Target, a SPOR domain-containing protein from Aureivirga (possibly one domain of it): MNAQVDQSSDISELIEKKRDFNKNHDNFIDGYQIQLFNGKEAETRKRKKEFEKDFPEIEVSLFYFNPDWRLRIGNFKTRLEATKVLNKIKSKYRGARILETKIIY

Starting minibinder, 73 residues: PPRRRRIRLTVIAERPGTGRVYLLTLEMTPPIDPTSPPASAVANAGFDEMDRILRENGLVPLPPPSAEVRDDD

Co-folded model of the target and the binder:
């Protein structure tokens, strides 16, 4: 009968969903992340693989901030801890910078 | 069964006039295969759903929402 499926419906049917409403505003703390790169998906994923090869001991996360993709390290509780990691990578990743952000524990 | 992608949306929102702040998360785990939409499309659909939830609850987002994307090995 109908061989076509709406993309919105397909996404809903294919996705295992978990929703959290968190009313506890005391769970946010100030913290830090390091941003390594932002750009298009393919470029950002390539940079992630290169970073993992260069620094396999440091976990790096891939984020989508419509419309760009970003690589970030952390959460760090203190700027000192973020700075220690930044200093390890800065010679190879000169554009890396520390961002102040809310983090969840 | 194919590998899965984990997409976790996070929004910080407020109820105007109350000073209360809320953390809202939505997690989606689509399969990674040729029939699945790209990660950005799934994330954007999730942002649309989050916008609906916020509107239904009288909440206003503070920063832009973000999605952490993780592919299972």
């Amino acid at each position: 009968m109908n061989a076509q499926v709406d993309q919105s419906s397909d996404i809903s049917e294919l996705i295992e969903k978990k929703r959290d409403f968190n009313k506890n505003h005391d769970n946010f703390i100030d913290g830090y992340q390091i941003q390594l790169f932002n750009g298009k998906e393919a470029e950002t994923r390539k940079r992630k693989k290169e970073f993992e090869k260069d620094f396999p001991e440091i976990e790096v996360s891939l984020f989508y901030f419509n419309p760009d993709w970003r690589l970030r390290i952390g959460n760090f509780k203190t700027r000192l801890e973020a700075t220690k990691v930044l200093n390890k990578i800065k010679s190879k990743y000169r554009g890396a910078r520390i961002l102040e952000t809310k983090i969840i524990y | 069964p194919p590998r899965r992608r984990r997409i976790r949306l996070t929004v910080i929102a407020e109820r105007p006039g109350t000073g209360r702040v809320y953390l809202l998360t939505l997690e989606m785990t689509p399969p990674i295969d040729p029939t699945s939409p790209p990660a950005s499309a799934v994330a954007n659909a999730g942002f649309d759903e989050m916008d609906r939830i916020l509107r239904e609850n009288g909440l206003v987002p503070l920063p832009p929402p973000s999605a952490e994307v993780r592919d299972d090995d």

The site includes target strand residues S61 to F65 and W69, the loop residue N66 and the helical R45, along with a stretch from K18 to F28. At the start, the binder's third strand pairs with target L62 and Y64, its helix lies against Y64 and W69, and its second strand follows target E16 to N22. All structures and outcomes here come from computation, not from an assay.

Each round makes two swaps in the template, the best design so far, and is judged against it. Residues belong to the binder unless marked as the target's.

Round 1 makes L23->S and E49->Q, and the pair is predicted to be tolerated. On the second strand, S23 keeps the backbone hydrogen bond to target N22 and adds another bond to it, but loses target I104. In the helix, Q49 gives up a salt bridge to target R19, which thus seems dispensable. The template stays.

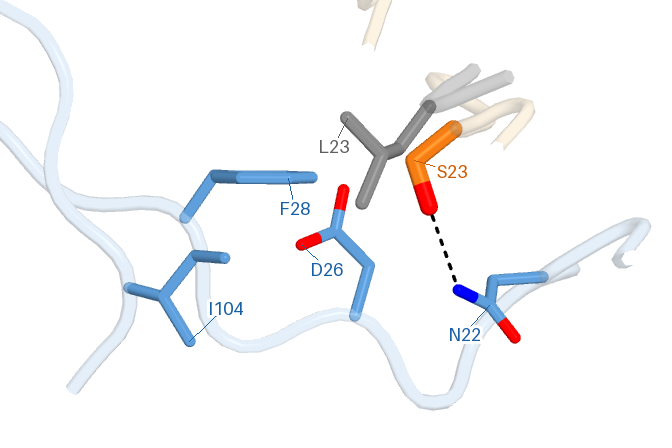
L23->S near target N22, D26, F28 and I104, with the old side chain gray, the new one orange and target residues blue. Dashes in these pictures mark polar contacts in a single prediction; only those that persist from model to model count as bonds in the text.

With M28->A and V69->W, round 2 is expected to give a much weaker binder. M28 rests against target I15 in the template, and V69 sits on the third strand against target L62 and W69. The variant cannot be placed reliably, so crowding by tryptophan and the loss of methionine's bulk remain only possible causes.

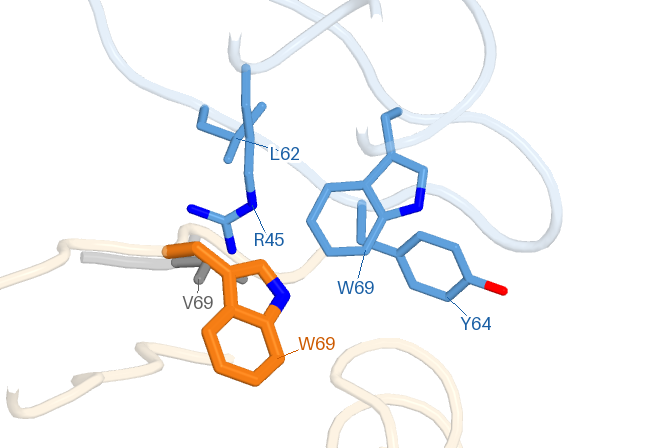
V69->W with target R45, L62, Y64 and W69.

Round 3 combines E27->D and N44->D and is predicted to be advantageous. D27 loses a backbone bond to target K18 and only grazes it. In the helix, D44 retains asparagine's contact and hydrogen bond with target Y64 and adds a bond to target N66. A carboxylate can accept bonds from both side chains, a plausible source of the gain, though neither swap is tested alone. Both enter the template.

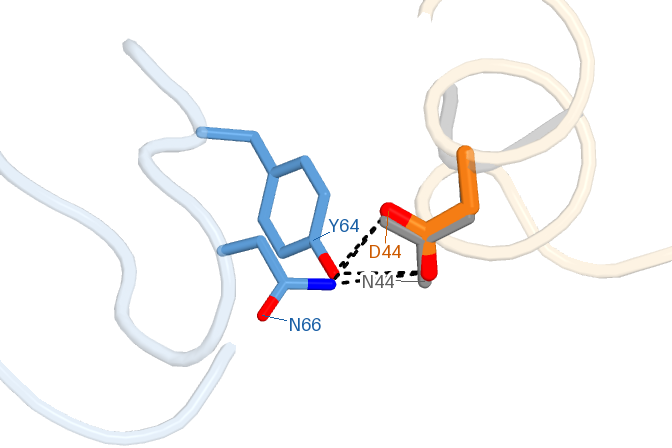
N44->D beside target Y64 and N66.

Y22->P and I53->V, in round 4, are predicted to be severely damaging. The template's Y22 lies against target F21 and K23, and its I53 against target R19. No dependable structure emerges for the variant. Proline lacks a backbone NH and may disrupt the second strand, while valine shortens a helix contact.

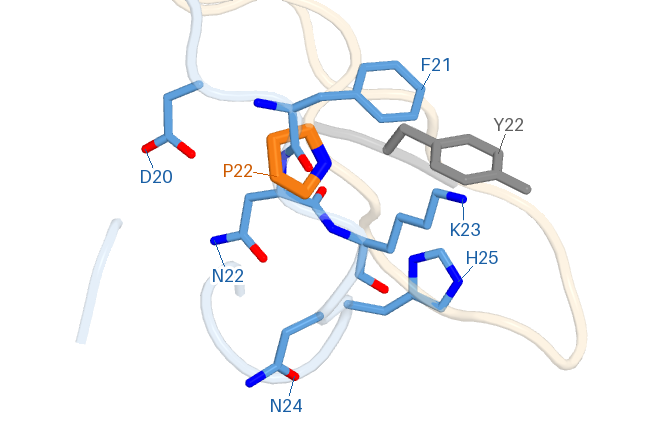
Y22->P, laid onto the earlier pose, with target D20 to H25.

Round 5 tries the loop swaps T29->L and P37->V, and a far weaker binder is expected. T29 only brushes target L14, whereas L29 makes a backbone bond to target E16. V37 loses proline's contact with target I11. The contacts hardly explain so large a drop, though removing proline may loosen the loop before the helix.

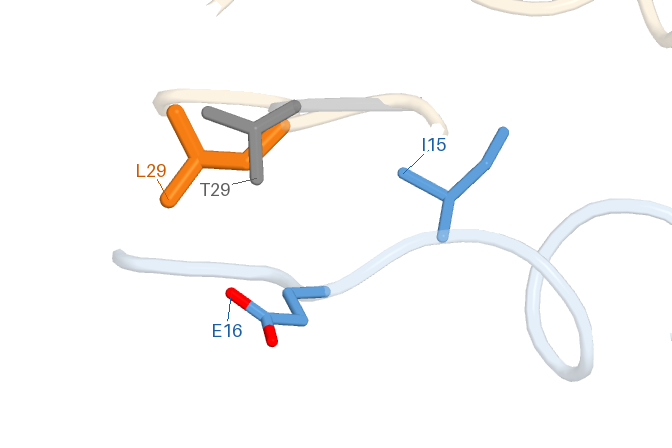
T29->L near target I15 and E16.

In round 6, L24->I and V42->A are predicted to be damaging. I24 loses leucine's contact with target F21, and position 42 makes no lasting contact either way. The binder moves, and L23 and T25 lose their backbone bonds to target N22 and D20. The smaller alanine might leave the helix less well supported.

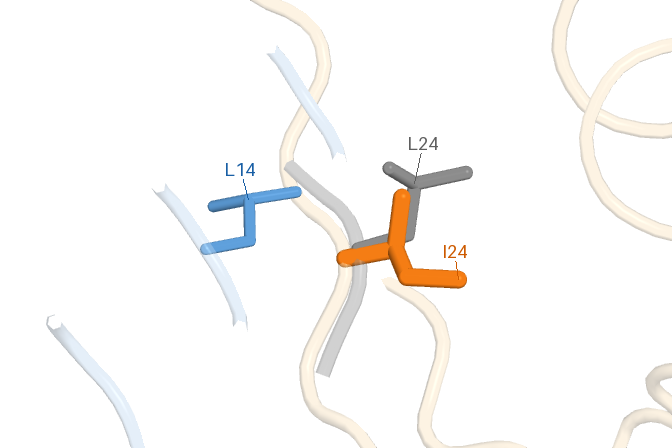
L24->I with target L14, the old binder laid onto the new pose.

Round 7 pairs L23->R with D44->N and is expected to yield a weaker binder. R23 keeps its backbone bond but trades target F28 for I104, and I12 leaves target K102. N44 holds only the hydrogen bond to target Y64. Losing the link to target N66 fits a preference for aspartate, although arginine may share the blame.

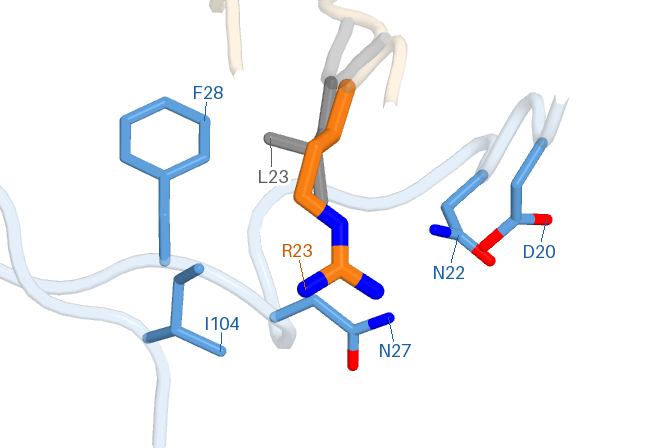
L23->R among target D20, N22, N27, F28 and I104.

For L23->N and E68->T in round 8, the prediction is a weaker binder. N23 touches target F28 and I104 but loses the backbone bond to target N22. On the third strand, T68 stays against target F63 without glutamate's hydrogen bond to target S61, perhaps because it is too short. A39 also parts from target W69.

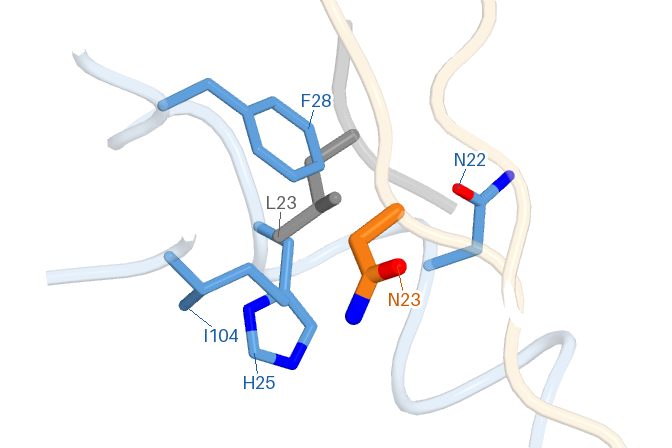
L23->N with target N22, H25, F28 and I104.

Round 9 introduces A39->I and D71->W, which are predicted to be highly damaging. I39 still meets target W69 from the helix, while W71 replaces a salt bridge to target R45 with an uncharged contact. The binder is displaced and loses its backbone bonds to target D20 and N22. Added bulk at either position, or the lost charge, could be responsible.

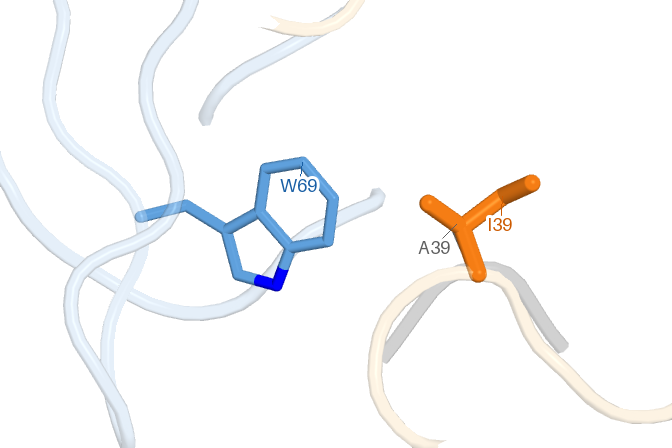
A39->I against target W69, the old binder laid onto the new pose.

R5->Y and P31->T make round 10 a weaker binder by prediction. Y5, on the first strand, removes a positive charge near target R45 but forms no lasting contact. Loop residue 31 skims target L14 before and after. Relieving repulsion would ordinarily help, so the contacts leave this result unexplained.

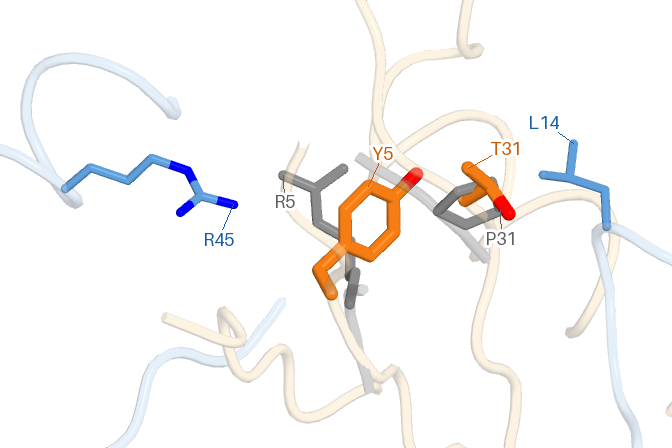
P31->T and R5->Y with target L14 and R45.

Round 11, with R20->H and D27->M, is predicted to be neutral. Loop residue 20 has no persistent contact in either form, and M27 exchanges a faint touch on target K18 for equally faint ones on target V5 and E16. The binder repositions and I53 leaves target R19, with little net effect. The template is unchanged.

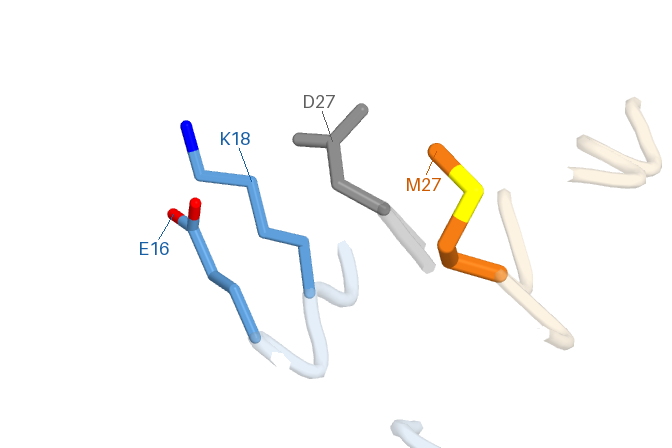
D27->M near target E16 and K18.

The swaps of round 12, D27->I and E49->S, are predicted to be tolerated but are not adopted. Neither new residue holds the target, so the salt bridge to target R19 goes again. The binder moves, shedding its backbone bonds to target D20 and N22 and its contact with target K102. These links appear to add little, and position 27 seems permissive.

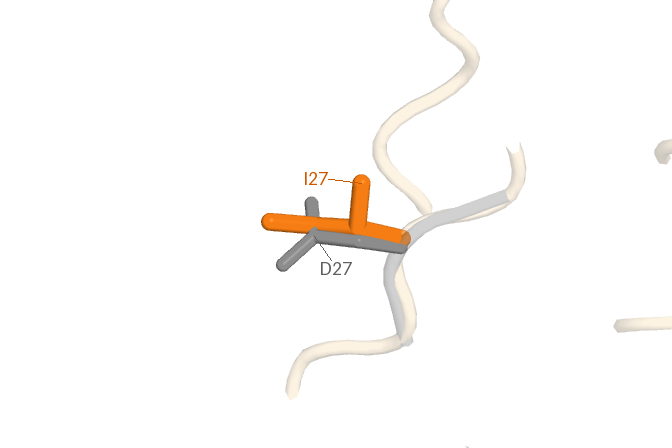
D27->I, the old binder laid onto the new pose, with no target residue close enough to draw.

Round 13 lengthens two acids, D44->E and D71->E, and a much weaker binder is expected. E44 still bonds to target Y64 and N66, and E71 still pairs with target R45, so the contacts do not account for the loss. An extra methylene may cost flexibility or strain the geometry at one or both sites.

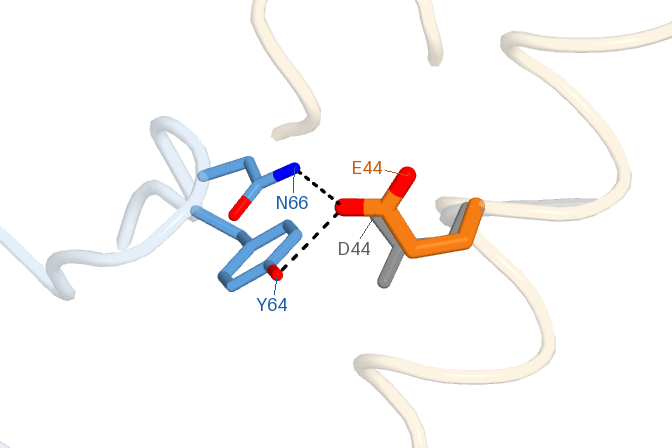
D44->E beside target Y64 and N66, the old binder laid onto the new pose.

In round 14, V21->T and L26->E are expected to produce a stronger binder. Both lie on the second strand, where V21 has a backbone bond to target H25 and L26 grazes target K18. Neither replacement makes a lasting contact. The binder settles differently, losing its backbone bonds to target D20 and N22 while P64 gains target F65. The benefit may come from this new seating, and both swaps are carried forward.

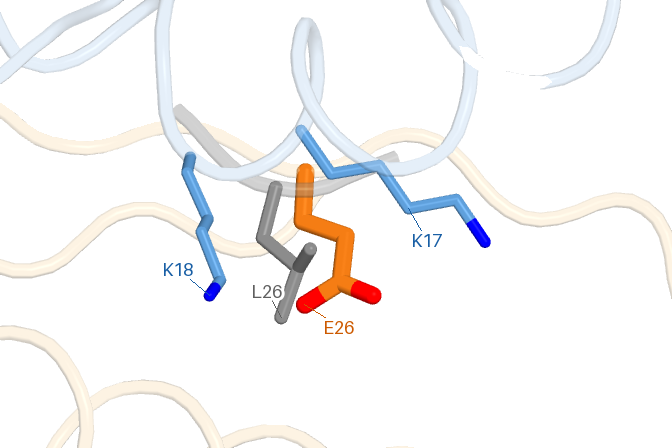
L26->E near target K17 and K18.

Round 15 makes L23->V and L24->I, with essentially no change in predicted binding. As the binder readjusts, V23 keeps target F28 but drops H25, and I24 again loses target F21. Those lost contacts appear unnecessary in this template, which is retained.

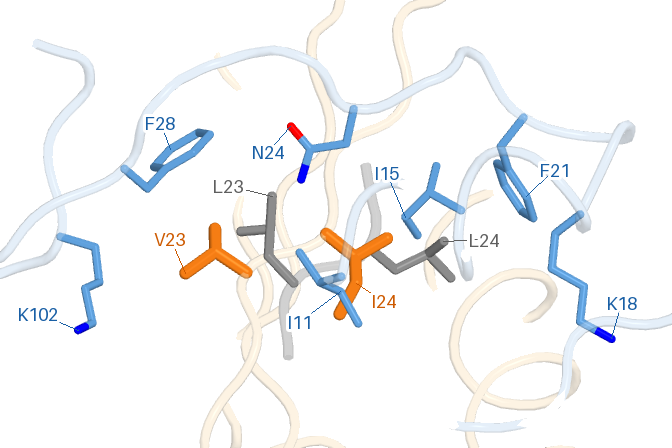
L23->V and L24->I with target I11, I15, K18, F21, N24, F28 and K102.

Y22->F and F47->R, in round 16, are predicted to be strongly damaging. Position 22 now has no stable contact with either ring. In the helix, F47 lies against target Y64, whereas R47 only brushes target N66. The binder moves, and a new salt bridge from R70 to target E59 does not compensate. Losing the aromatic contact is the likelier cause.

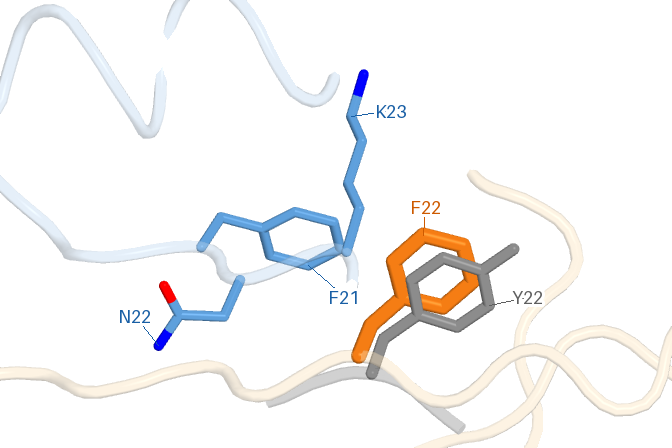
Y22->F near target F21, N22 and K23, the old binder laid onto the new pose.

Round 17 brings T25->D and P64->K and is expected to give a weaker binder. D25 loses threonine's light contacts with target D20, F21 and H25. K64 stays against target F65 and bonds to the backbone of target N66, but the binder shifts and E68 no longer rests against target S61. Lysine may forfeit useful loop rigidity, and aspartate is generally a poor strand former.

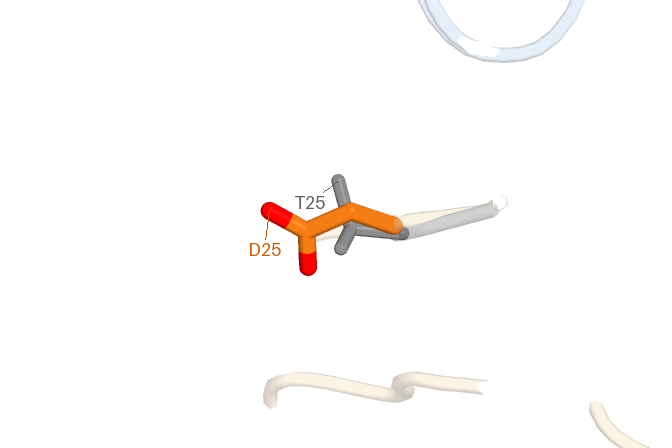
T25->D, the old binder laid onto the new pose, with no target residue within drawing range.

Round 18 applies L23->R and D44->N to the current template, and the prediction is a far weaker binder. R23 leaves target H25, keeps F28, reaches I104 and forms a salt bridge with target D26. N44 touches target N66 but hydrogen-bonds only to Y64, and in the altered pose E68 loses its snug contact with target S61. The repeated loss supports a role for aspartate's second bond without separating it from arginine's effect.

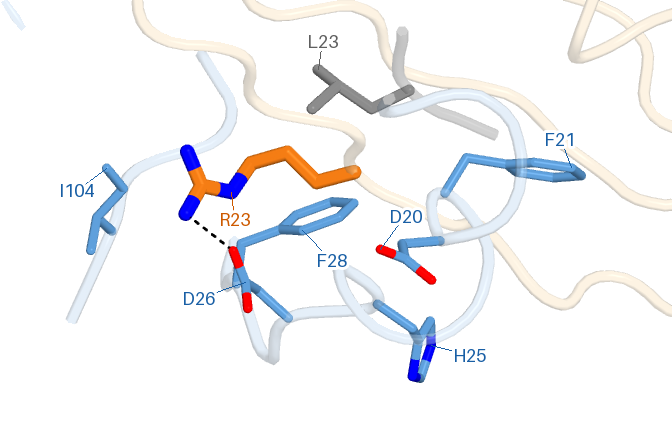
L23->R with target D20, F21, H25, D26, F28 and I104.

In round 19, E68->V and D71->Q are predicted to be very damaging. V68 keeps target F63 but cannot make the side-chain bond to target S61, and Q71 only skims target R45 in place of a salt bridge. The binder also moves. Removing both polar anchors from the third strand is a likely explanation.

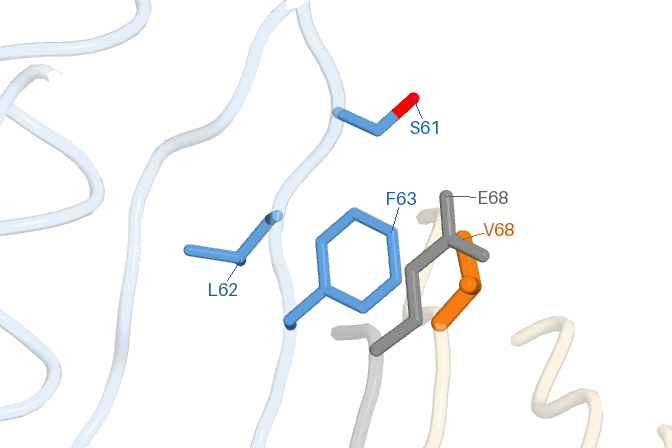
E68->V beside target S61, L62 and F63.

The best design is that of round 14, carrying V21->T, L26->E, E27->D and N44->D. Its interface is confidently modelled, and it is expected to be a much stronger binder than the start.

Final design: PPRRRRIRLTVIAERPGTGRTYLLTEDMTPPIDPTSPPASAVADAGFDEMDRILRENGLVPLPPPSAEVRDDD

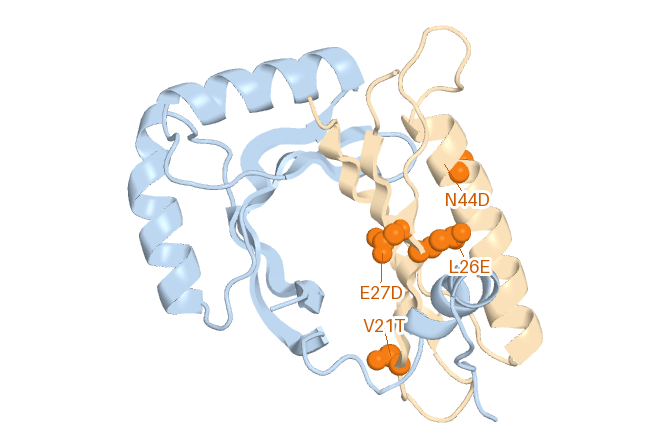
The final complex, target pale blue and binder pale orange, with side chains that differ from the start as orange spheres.

The predictions favor a binder anchored on the target strand from S61 to F65, although paired swaps make each single-position preference an inference. A67 and V69 supply backbone bonds to target Y64 and L62, and P64 and S66 cover target F65. A long acid at 68 reaches target S61, and a short one at 71 pairs with target R45. From the helix, aspartate at 44 bridges target Y64 and N66, aromatic F47 joins S40 and A43 around target Y64, and small A39 meets target W69.

The second strand's pairing with the target and the salt bridge from E49 appear dispensable. Polar residues are accepted at 21 and 26, position 27 takes varied side chains, and 23 accepts leucine, valine or serine in the templates tested. The predictions disfavor designs with added bulk at 39 or 69, lengthened or neutralized acids at 44 and 71, a short uncharged residue at 68, arginine at 23 or 47, proline at 22, or replacements for the loop prolines at 31, 37 and 64.